Engineer: The target is a VapC family toxin from a Nostoc type II toxin-antitoxin system: MIVDPLNDILLSPASYWEIAIKVSIGKYQIPGNFETWMEHQIQVNELEILPIKVAHAAVIVTLPFHHKDPFDRLLVAQALTEKIPIISVDAALDNYPVTRYW

The starting binder is a nanobody: QVQLVESGGGSVQAGGSLRLSCVASGDTSRILFMGWFRQAPGKEREGVAALSVNLGTTYYADSVKGRFTVSLDNAKNTVYLQMNSLKPEDTALYYCAALVNTSRNPKDRNLEMYWGQGTQVTVSA

Predicted structure:
């Protein structure tokens, strides 16, 4: 996971979209309603939303396929465009010119 | 300042299980992620597992998915690594790690990694 929402500054919509999918398929469990829970997490953790821009999507068009997960590819594109680090366990992301924590 | 103290390492036969623990102390309110790295002899240190402290979401290296589980006990500031179905290639020095935002300003990003001393895990064939 990159541009991880938990760098107290930036959360990508791609990240909470991925969380919602995992909840819907039973891979994550949350207390109660997703919208209420997610907005509460954004507020209490002081997360700032990093909107998805056309410029971010444009990077994906030419982004090499070192990683194929569409969520990770979008996060890499945002990180490259905004020049911010990625938080991810996935060493395959080191093939991109991003700073990776973890 | 965050201090991390690991425990639970040891020797086990292939197929066995171990549970590592790591207690965080100091200024723990700004910890974003906790988790585990490992370093085998002659290899680079690699990330094994990470847990988002605030969201509880977990992430794993491909080599350990389905076998290892990271979890957090917030009341004890303790992160665990449950290691099941251990293989000889899991032999390594395991480090607890924390990613901390040390900035006082919410709009500033000053991320620092804090490390434990390491605990040895040895898996015999």
């Amino acid at each position: 996971m990159i541009v991880d929402p938990l760098n107290d500054i930036l959360l990508s919509p791609a990240s909470y979209w991925e969380i919602a999918i995992k909840v819907s398929i039973g891979k994550y469990q949350i207390p109660g309603n997703f919208e209420t829970w997610m907005e509460h997490q954004i507020q209490v953790n002081e997360l700032e939303i990093l909107p998805i821009k056309v410029a971010h999507a444009a990077v994906i068009v030419t982004l090499p396929f070192h990683h194929k997960d569409p969520f990770d590819r979008l996060l890499v594109a945002q990180a490259l465009t905004e020049k911010i680090p990625i938080i991810s366990v996935d060493a395959a992301l080191d093939n991109y010119p991003v700073t990776r924590y973890w | 300042q965050v201090q991390l103290v690991e425990s639970g390492g040891g020797s086990v036969q292939a197929g066995g299980s171990l549970r590592l623990s790591c207690v965080a102390s100091g200024d723990t309110s700004r910890i974003l992620f906790m988790g585990w790295f490992r370093q085998a002899p002659g290899k680079e240190r690699e990330g094994v597992a990470a847990l988002s402290v605030n969201l509880g979401t977990t992430y794993y290296a491909d080599s350990v998915k389905g076998r290892f589980t990271v979890s957090l006990d917030n009341a004890k500031n303790t992160v665990y690594l449950q290691m099941n179905s251990l293989k000889p290639e899991d032999t390594a020095l395991y480090y607890c790690a924390a990613l901390v935002n040390t900035s006082r300003n919410p709009k500033d990003r000053n991320l620092e990694m804090y490390w434990g001393q390491g605990t040895q895990v040895t898996v015999s064939a």

Where does it sit?

Analyst: Numbering sequentially along each chain, binder F33, F37, A50 and M113 gather around target W102, while CDR3 lies against target N7, I9, I87 and Y101. CDR2 reaches target Y28 and the helical residues I19, Q41 and N45. All structures and outcomes here are computed predictions, not assay measurements.

Engineer: If the binder carries S to N at position 52 and S to G at 103, does binding get stronger?

Analyst: Yes, it is predicted to. Neither serine has a steady contact. N52 in CDR2 only grazes target M1, and G103 in CDR3 makes no steady contact either. Elsewhere, binder N54 gains a backbone hydrogen bond to target N45, and binder R109 trades target I9 for P5. The benefit may be indirect, and neither mutation can be credited alone. This pair becomes the parent.

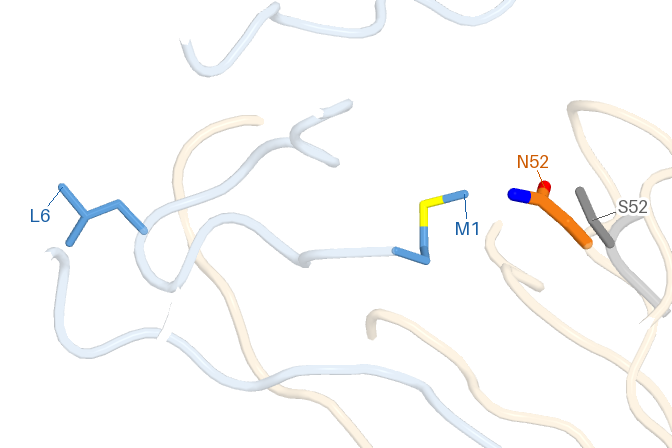
S to N at position 52 near target M1 and L6, with the old side chain gray, the new one orange and target residues blue. Each close-up shows one of several predicted models, with close polar atoms joined by dashes; some don't hold up in repeat predictions, and the text doesn't count them.

Engineer: Is F to Y at position 33 an improvement on the parent?

Analyst: No, they are predicted to be roughly equal, so the parent stays. This CDR1 ring still rests on target I87 and W102, though it loses M1, and binder L111 leaves target V3. The added hydroxyl seems tolerated but finds no hydrogen bond.

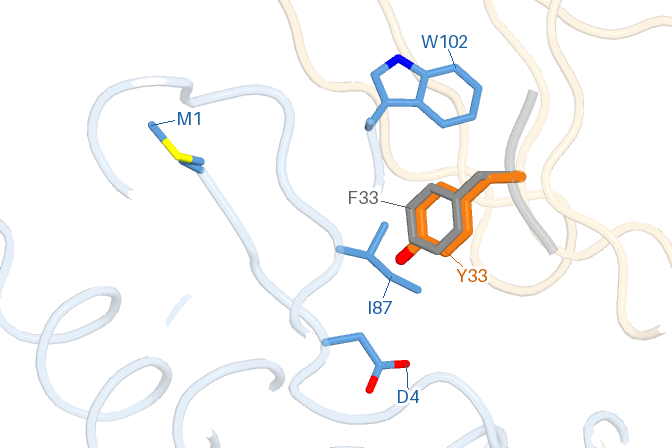
F to Y at position 33, with target M1, D4, I87 and W102.

Engineer: Would L to I at position 55 with R to W at 109 outcompete the parent?

Analyst: No, it is predicted to lose. In CDR2, I55 keeps leucine's backbone hydrogen bond to target Y28 and its contact with Q41, and adds W37. In CDR3, W109 moves from target P5 and L6 to N7 and D8, with its hydrogen bond passing from the P5 backbone to that of N7. These exchanges don't clearly explain the loss.

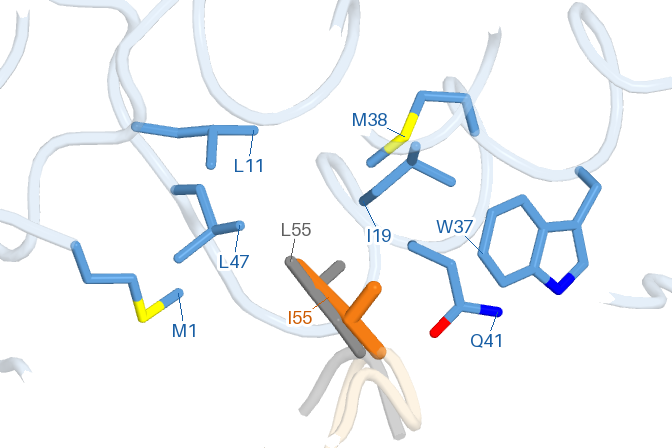
L to I at position 55, among target L11, I19, W37, M38 and Q41.

Engineer: Does binding get worse or better with L to Q at position 55?

Analyst: Much worse, most likely. The prediction no longer settles on a reliable pose, so there are no new contacts to read. The parent's leucine lies against target Q41 near several hydrophobic side chains. I infer that a polar amide is costly to bury there.

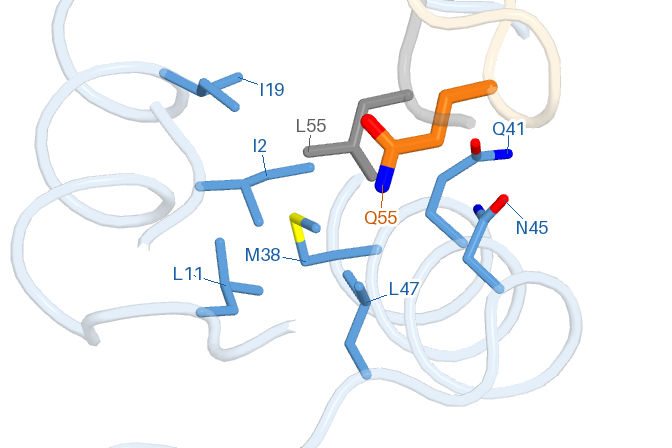
L to Q at position 55, with target L11, I19, M38, Q41 and L47.

Engineer: What's the binding outcome of N to K at position 52 with D to S at 108?

Analyst: A large predicted reduction. K52 forms a salt bridge with target D8, while S108 loses aspartate's faint touch on target L6. But the pose shifts: binder L32 leaves target I9, binder F33 leaves target M1, and binder L55 loses its hydrogen bond to target Y28. The new charge pair apparently cannot repay that disruption.

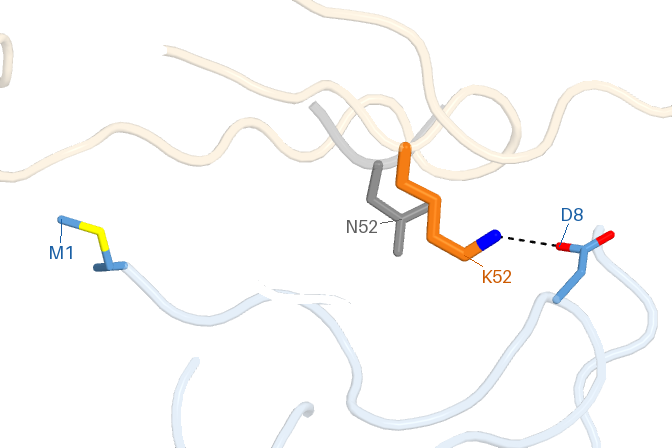
N to K at position 52, with target M1 and D8.

Engineer: L to N at position 55: keep or toss?

Analyst: Toss; predicted binding falls sharply. Again no trustworthy pose emerges to replace the one with leucine against target Y28 and Q41. Two amides of different length now fare badly here, which suggests polarity is the problem.

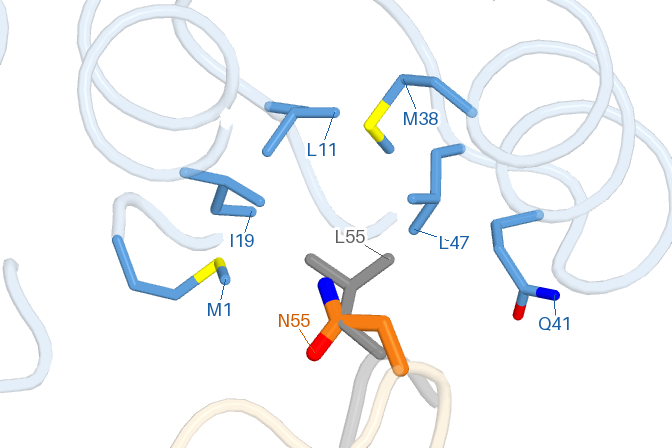
L to N at position 55, laid onto the parent's pose, with target L11, I19, M38, Q41 and L47.

Engineer: If the binder carries N to R at position 52, does it bind more strongly?

Analyst: No, it is predicted to weaken. Asparagine just brushes target M1, whereas arginine reaches I9 and forms no salt bridge. Together with the lysine step, this suggests that a long, positive side chain suits the spot poorly, even when it finds a contact.

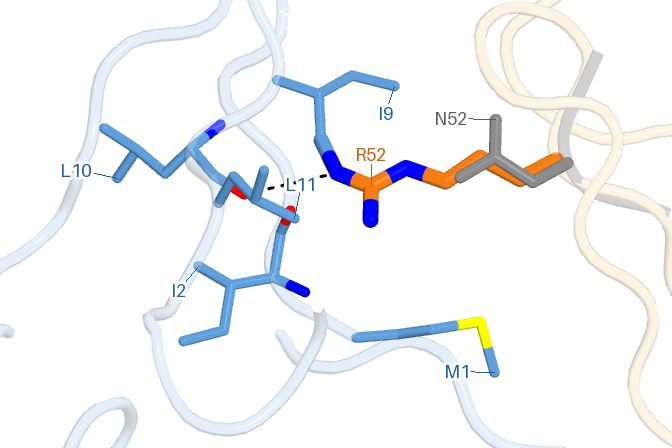
N to R at position 52, with target M1, I9 and L11.

Engineer: Do T to W at position 57, P to W at 106 and L to I at 111 improve on the parent?

Analyst: No, they are a large predicted setback. W57 in CDR2 keeps target I19 but swaps Y28 for W37. In CDR3, W106 loses proline's light contact with target N7 and D8, and I111 only skims target V3 and N7, where leucine sits against V3 and Y101. Binder A97 also leaves target W102. The added bulk may unseat the loops, but the blame can't be divided.

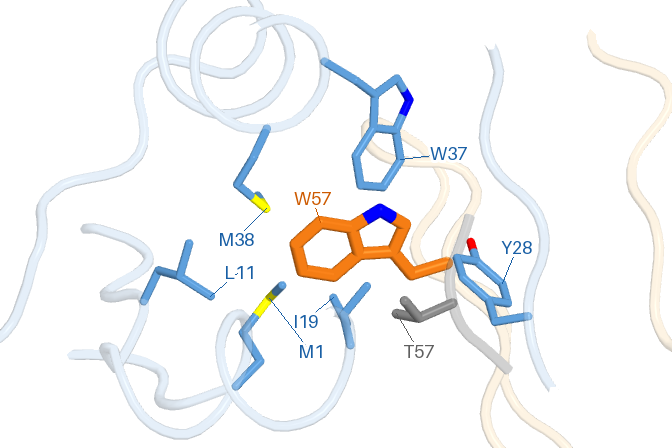
T to W at position 57, with target I19, Y28, W37 and M38.

Engineer: Would A to I at position 50, K to Y at 107 and D to Y at 108 outcompete the parent?

Analyst: No, the prediction has them losing. I50 in CDR2 keeps target W102 and adds V89. In CDR3, however, Y107 gives up lysine's salt bridge with target D8, and Y108 merely trades a graze of target L6 for one of P5. The lost charge pair may outweigh the extra packing.

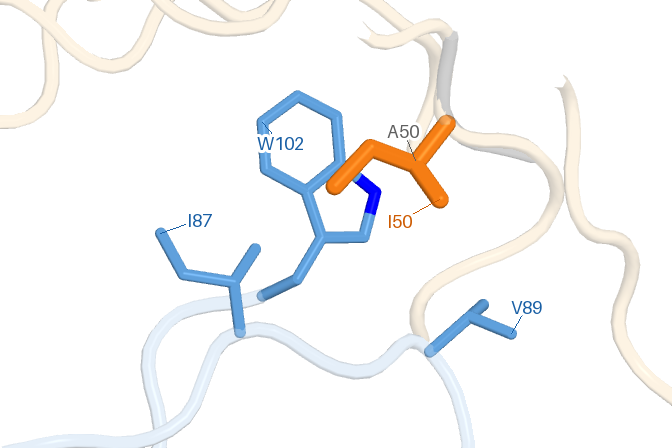
A to I at position 50, with target I87, V89 and W102.

Engineer: Is binding worse or better with P to V at position 106 and L to T at 111?

Analyst: Worse, most likely. V106 has no steady contact, and T111 lets go of target V3 and hardly reaches Y101. Binder R109 gains a salt bridge with target E48, and binder L55 picks up target W37, yet the design still falls behind. Threonine's hydroxyl may be a poor match for the nonpolar surface that leucine covers.

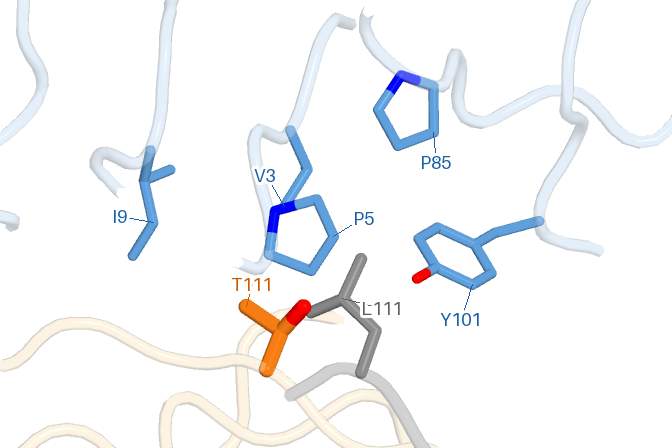
L to T at position 111, with target V3, P5, I9 and Y101.

Engineer: What's the outcome of M to Y at position 34, N to Y at 54 and L to F at 111?

Analyst: A large predicted reduction, with no dependable pose. In the parent, M34 in CDR1 grazes target W102, N54 makes a backbone hydrogen bond to target N45, and L111 covers target V3 and Y101. Three new rings may crowd the interface, though any one could be responsible.

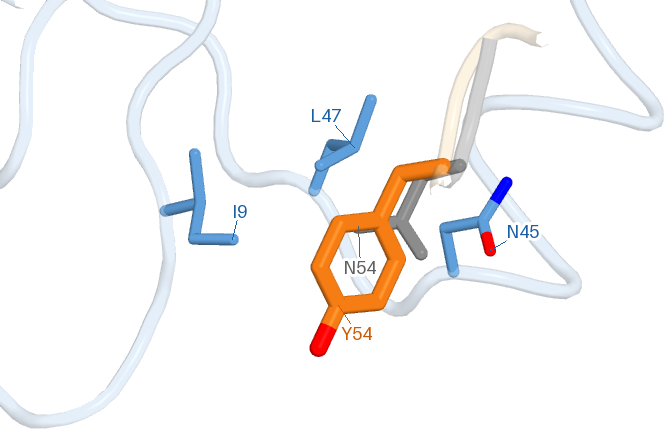
N to Y at position 54, with target I9, N45 and L47.

Engineer: N to L at position 54, L to F at 55 and R to S at 109: keep or toss?

Analyst: Keep; predicted binding improves, and this is the new parent. L54 gives up the backbone hydrogen bond to target N45 but packs against M1, N45 and L47. F55 retains target Q41 and the backbone bond to Y28, while spreading over L11, I19, W37, M38 and L47. S109 drops arginine's contacts with target P5 and L6 and rests on N7. Binder F33 also gains target V89, though binder A49 and A97 lose target W102.

Filling a hydrophobic pocket with CDR2 is a plausible explanation, and it fits the poor showing of amides at 55. Still, none of the three mutations is isolated.

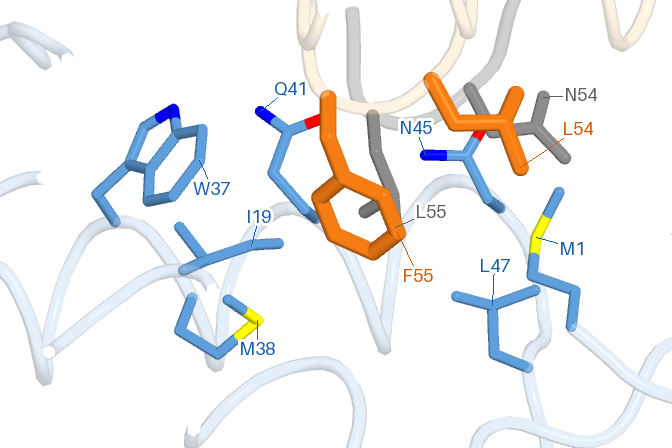
L to F at position 55 and N to L at 54, with target M1, I19, W37, M38, Q41, N45 and L47.

Engineer: With F to H at position 33, P to V at 106 and K to R at 107, does binding get stronger?

Analyst: No, it is expected to weaken. H33 holds target V89 and W102 but loses M1 and I87. V106 meets target E46, and R107 forms salt bridges with target D8 and E48. The smaller, more polar ring may cover this patch less well than phenylalanine or tyrosine, and exposed salt bridges often contribute little.

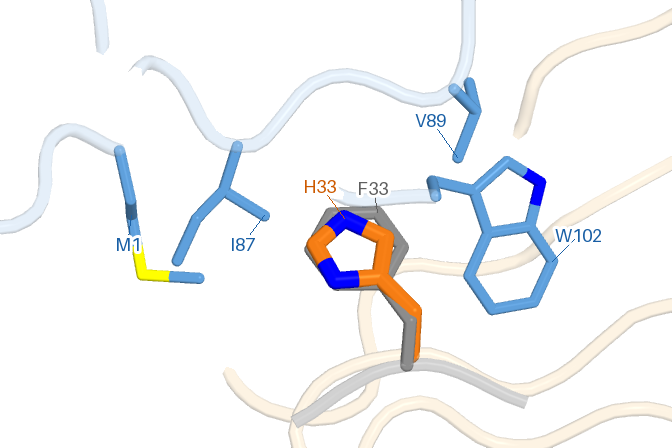
F to H at position 33, with target M1, I87, V89 and W102.

Engineer: Is L to V at position 111 an improvement on the parent?

Analyst: Yes, a predicted improvement, so it is carried forward. Valine keeps target V3 and Y101 and gives up I87. Meanwhile binder N101 meets target I9, and binder N110 settles against target N7 and hydrogen bonds to the D8 backbone. I infer that a compact, nonpolar side chain lets CDR3 sit closer. Threonine is similar in size but polar, while isoleucine and phenylalanine are larger, although those all come with other mutations on an earlier parent.

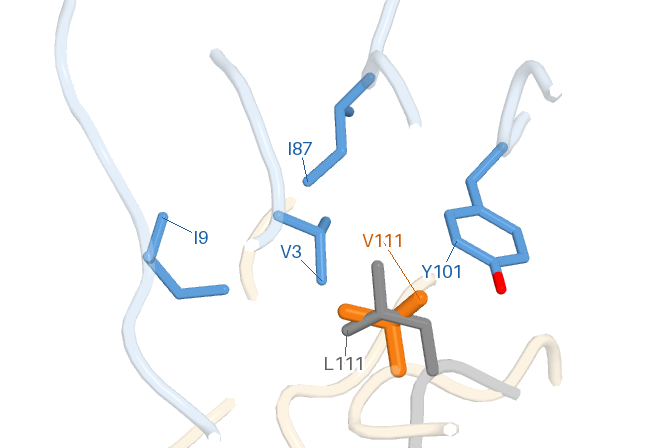
L to V at position 111, with target V3, I9, I87 and Y101.

Engineer: Would A to P at position 50, L to Y at 99 and G to N at 103 outcompete the parent?

Analyst: No, they are predicted to lose badly. P50 adds target V89 to W102, but binder F33 loses V89. Y99 in CDR3 keeps target I87 and Y101 while losing W102. N103 lacks the backbone hydrogen bond that glycine now makes to target N7, and binder N110 loses its bond to target D8. The loop's close fit seems to come undone, with no single culprit identifiable.

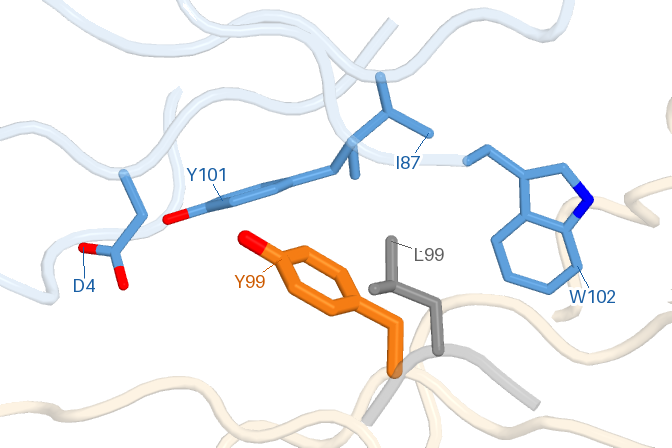
L to Y at position 99, with target D4, I87, Y101 and W102.

Engineer: Does binding get worse or better with R to S at position 104?

Analyst: Most likely neither, and the parent stays. This CDR3 arginine only brushes target N7 and serine has no steady contact, so there seems little to lose.

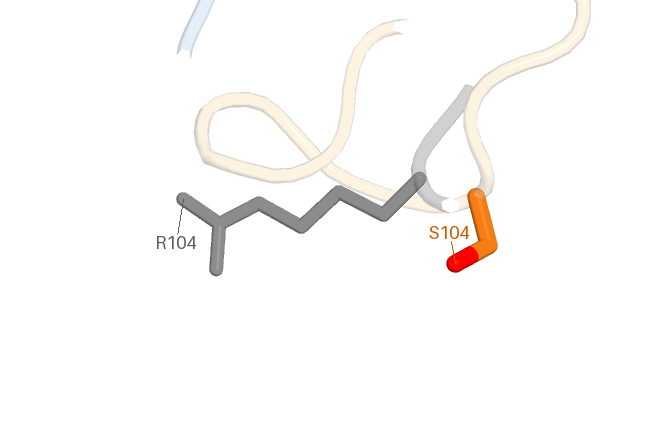
R to S at position 104, with the parent laid onto the new pose and no target residue close enough to draw.

Engineer: Which design is best overall?

Analyst: The one carrying N52, L54, F55, G103, S109 and V111. It has a confident modelled interface and is predicted to bind far better than the start: QVQLVESGGGSVQAGGSLRLSCVASGDTSRILFMGWFRQAPGKEREGVAALNVLFGTTYYADSVKGRFTVSLDNAKNTVYLQMNSLKPEDTALYYCAALVNTGRNPKDSNVEMYWGQGTQVTVSA

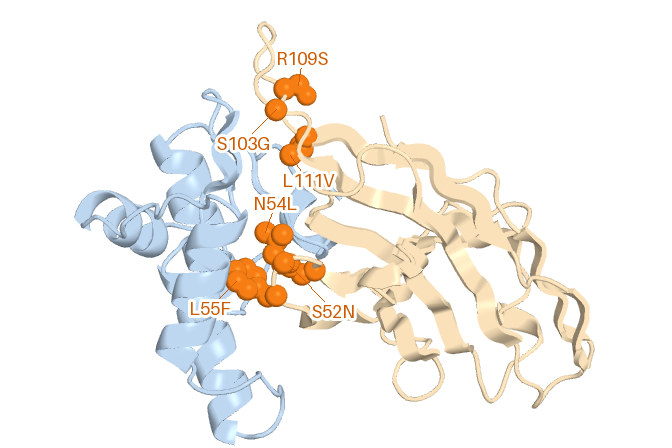
The whole final complex, with the target pale blue, the binder pale orange and side chains that differ from the start as orange spheres.

Engineer: So what does this target want from a binder?

Analyst: The predictions favor covering two hydrophobic patches. The pocket formed by target L11, I19, W37, M38 and L47 takes a large nonpolar side chain at binder position 55, best seen with F55 beside L54. The patch around target I87, V89, Y101 and W102 takes binder F33 and L99, supported by F37, A50 and M113, with tyrosine tolerated at 33. They also favor compact, nonpolar V111 against target V3 and Y101, with binder G103 and N110 hydrogen bonding to the target's stretch from D4 to D8.

They disfavor polar amides at binder position 55 and long, positive side chains at 52. Combinations that add several bulky rings also fare poorly, and new salt bridges rescue none of the designs that lose packing elsewhere.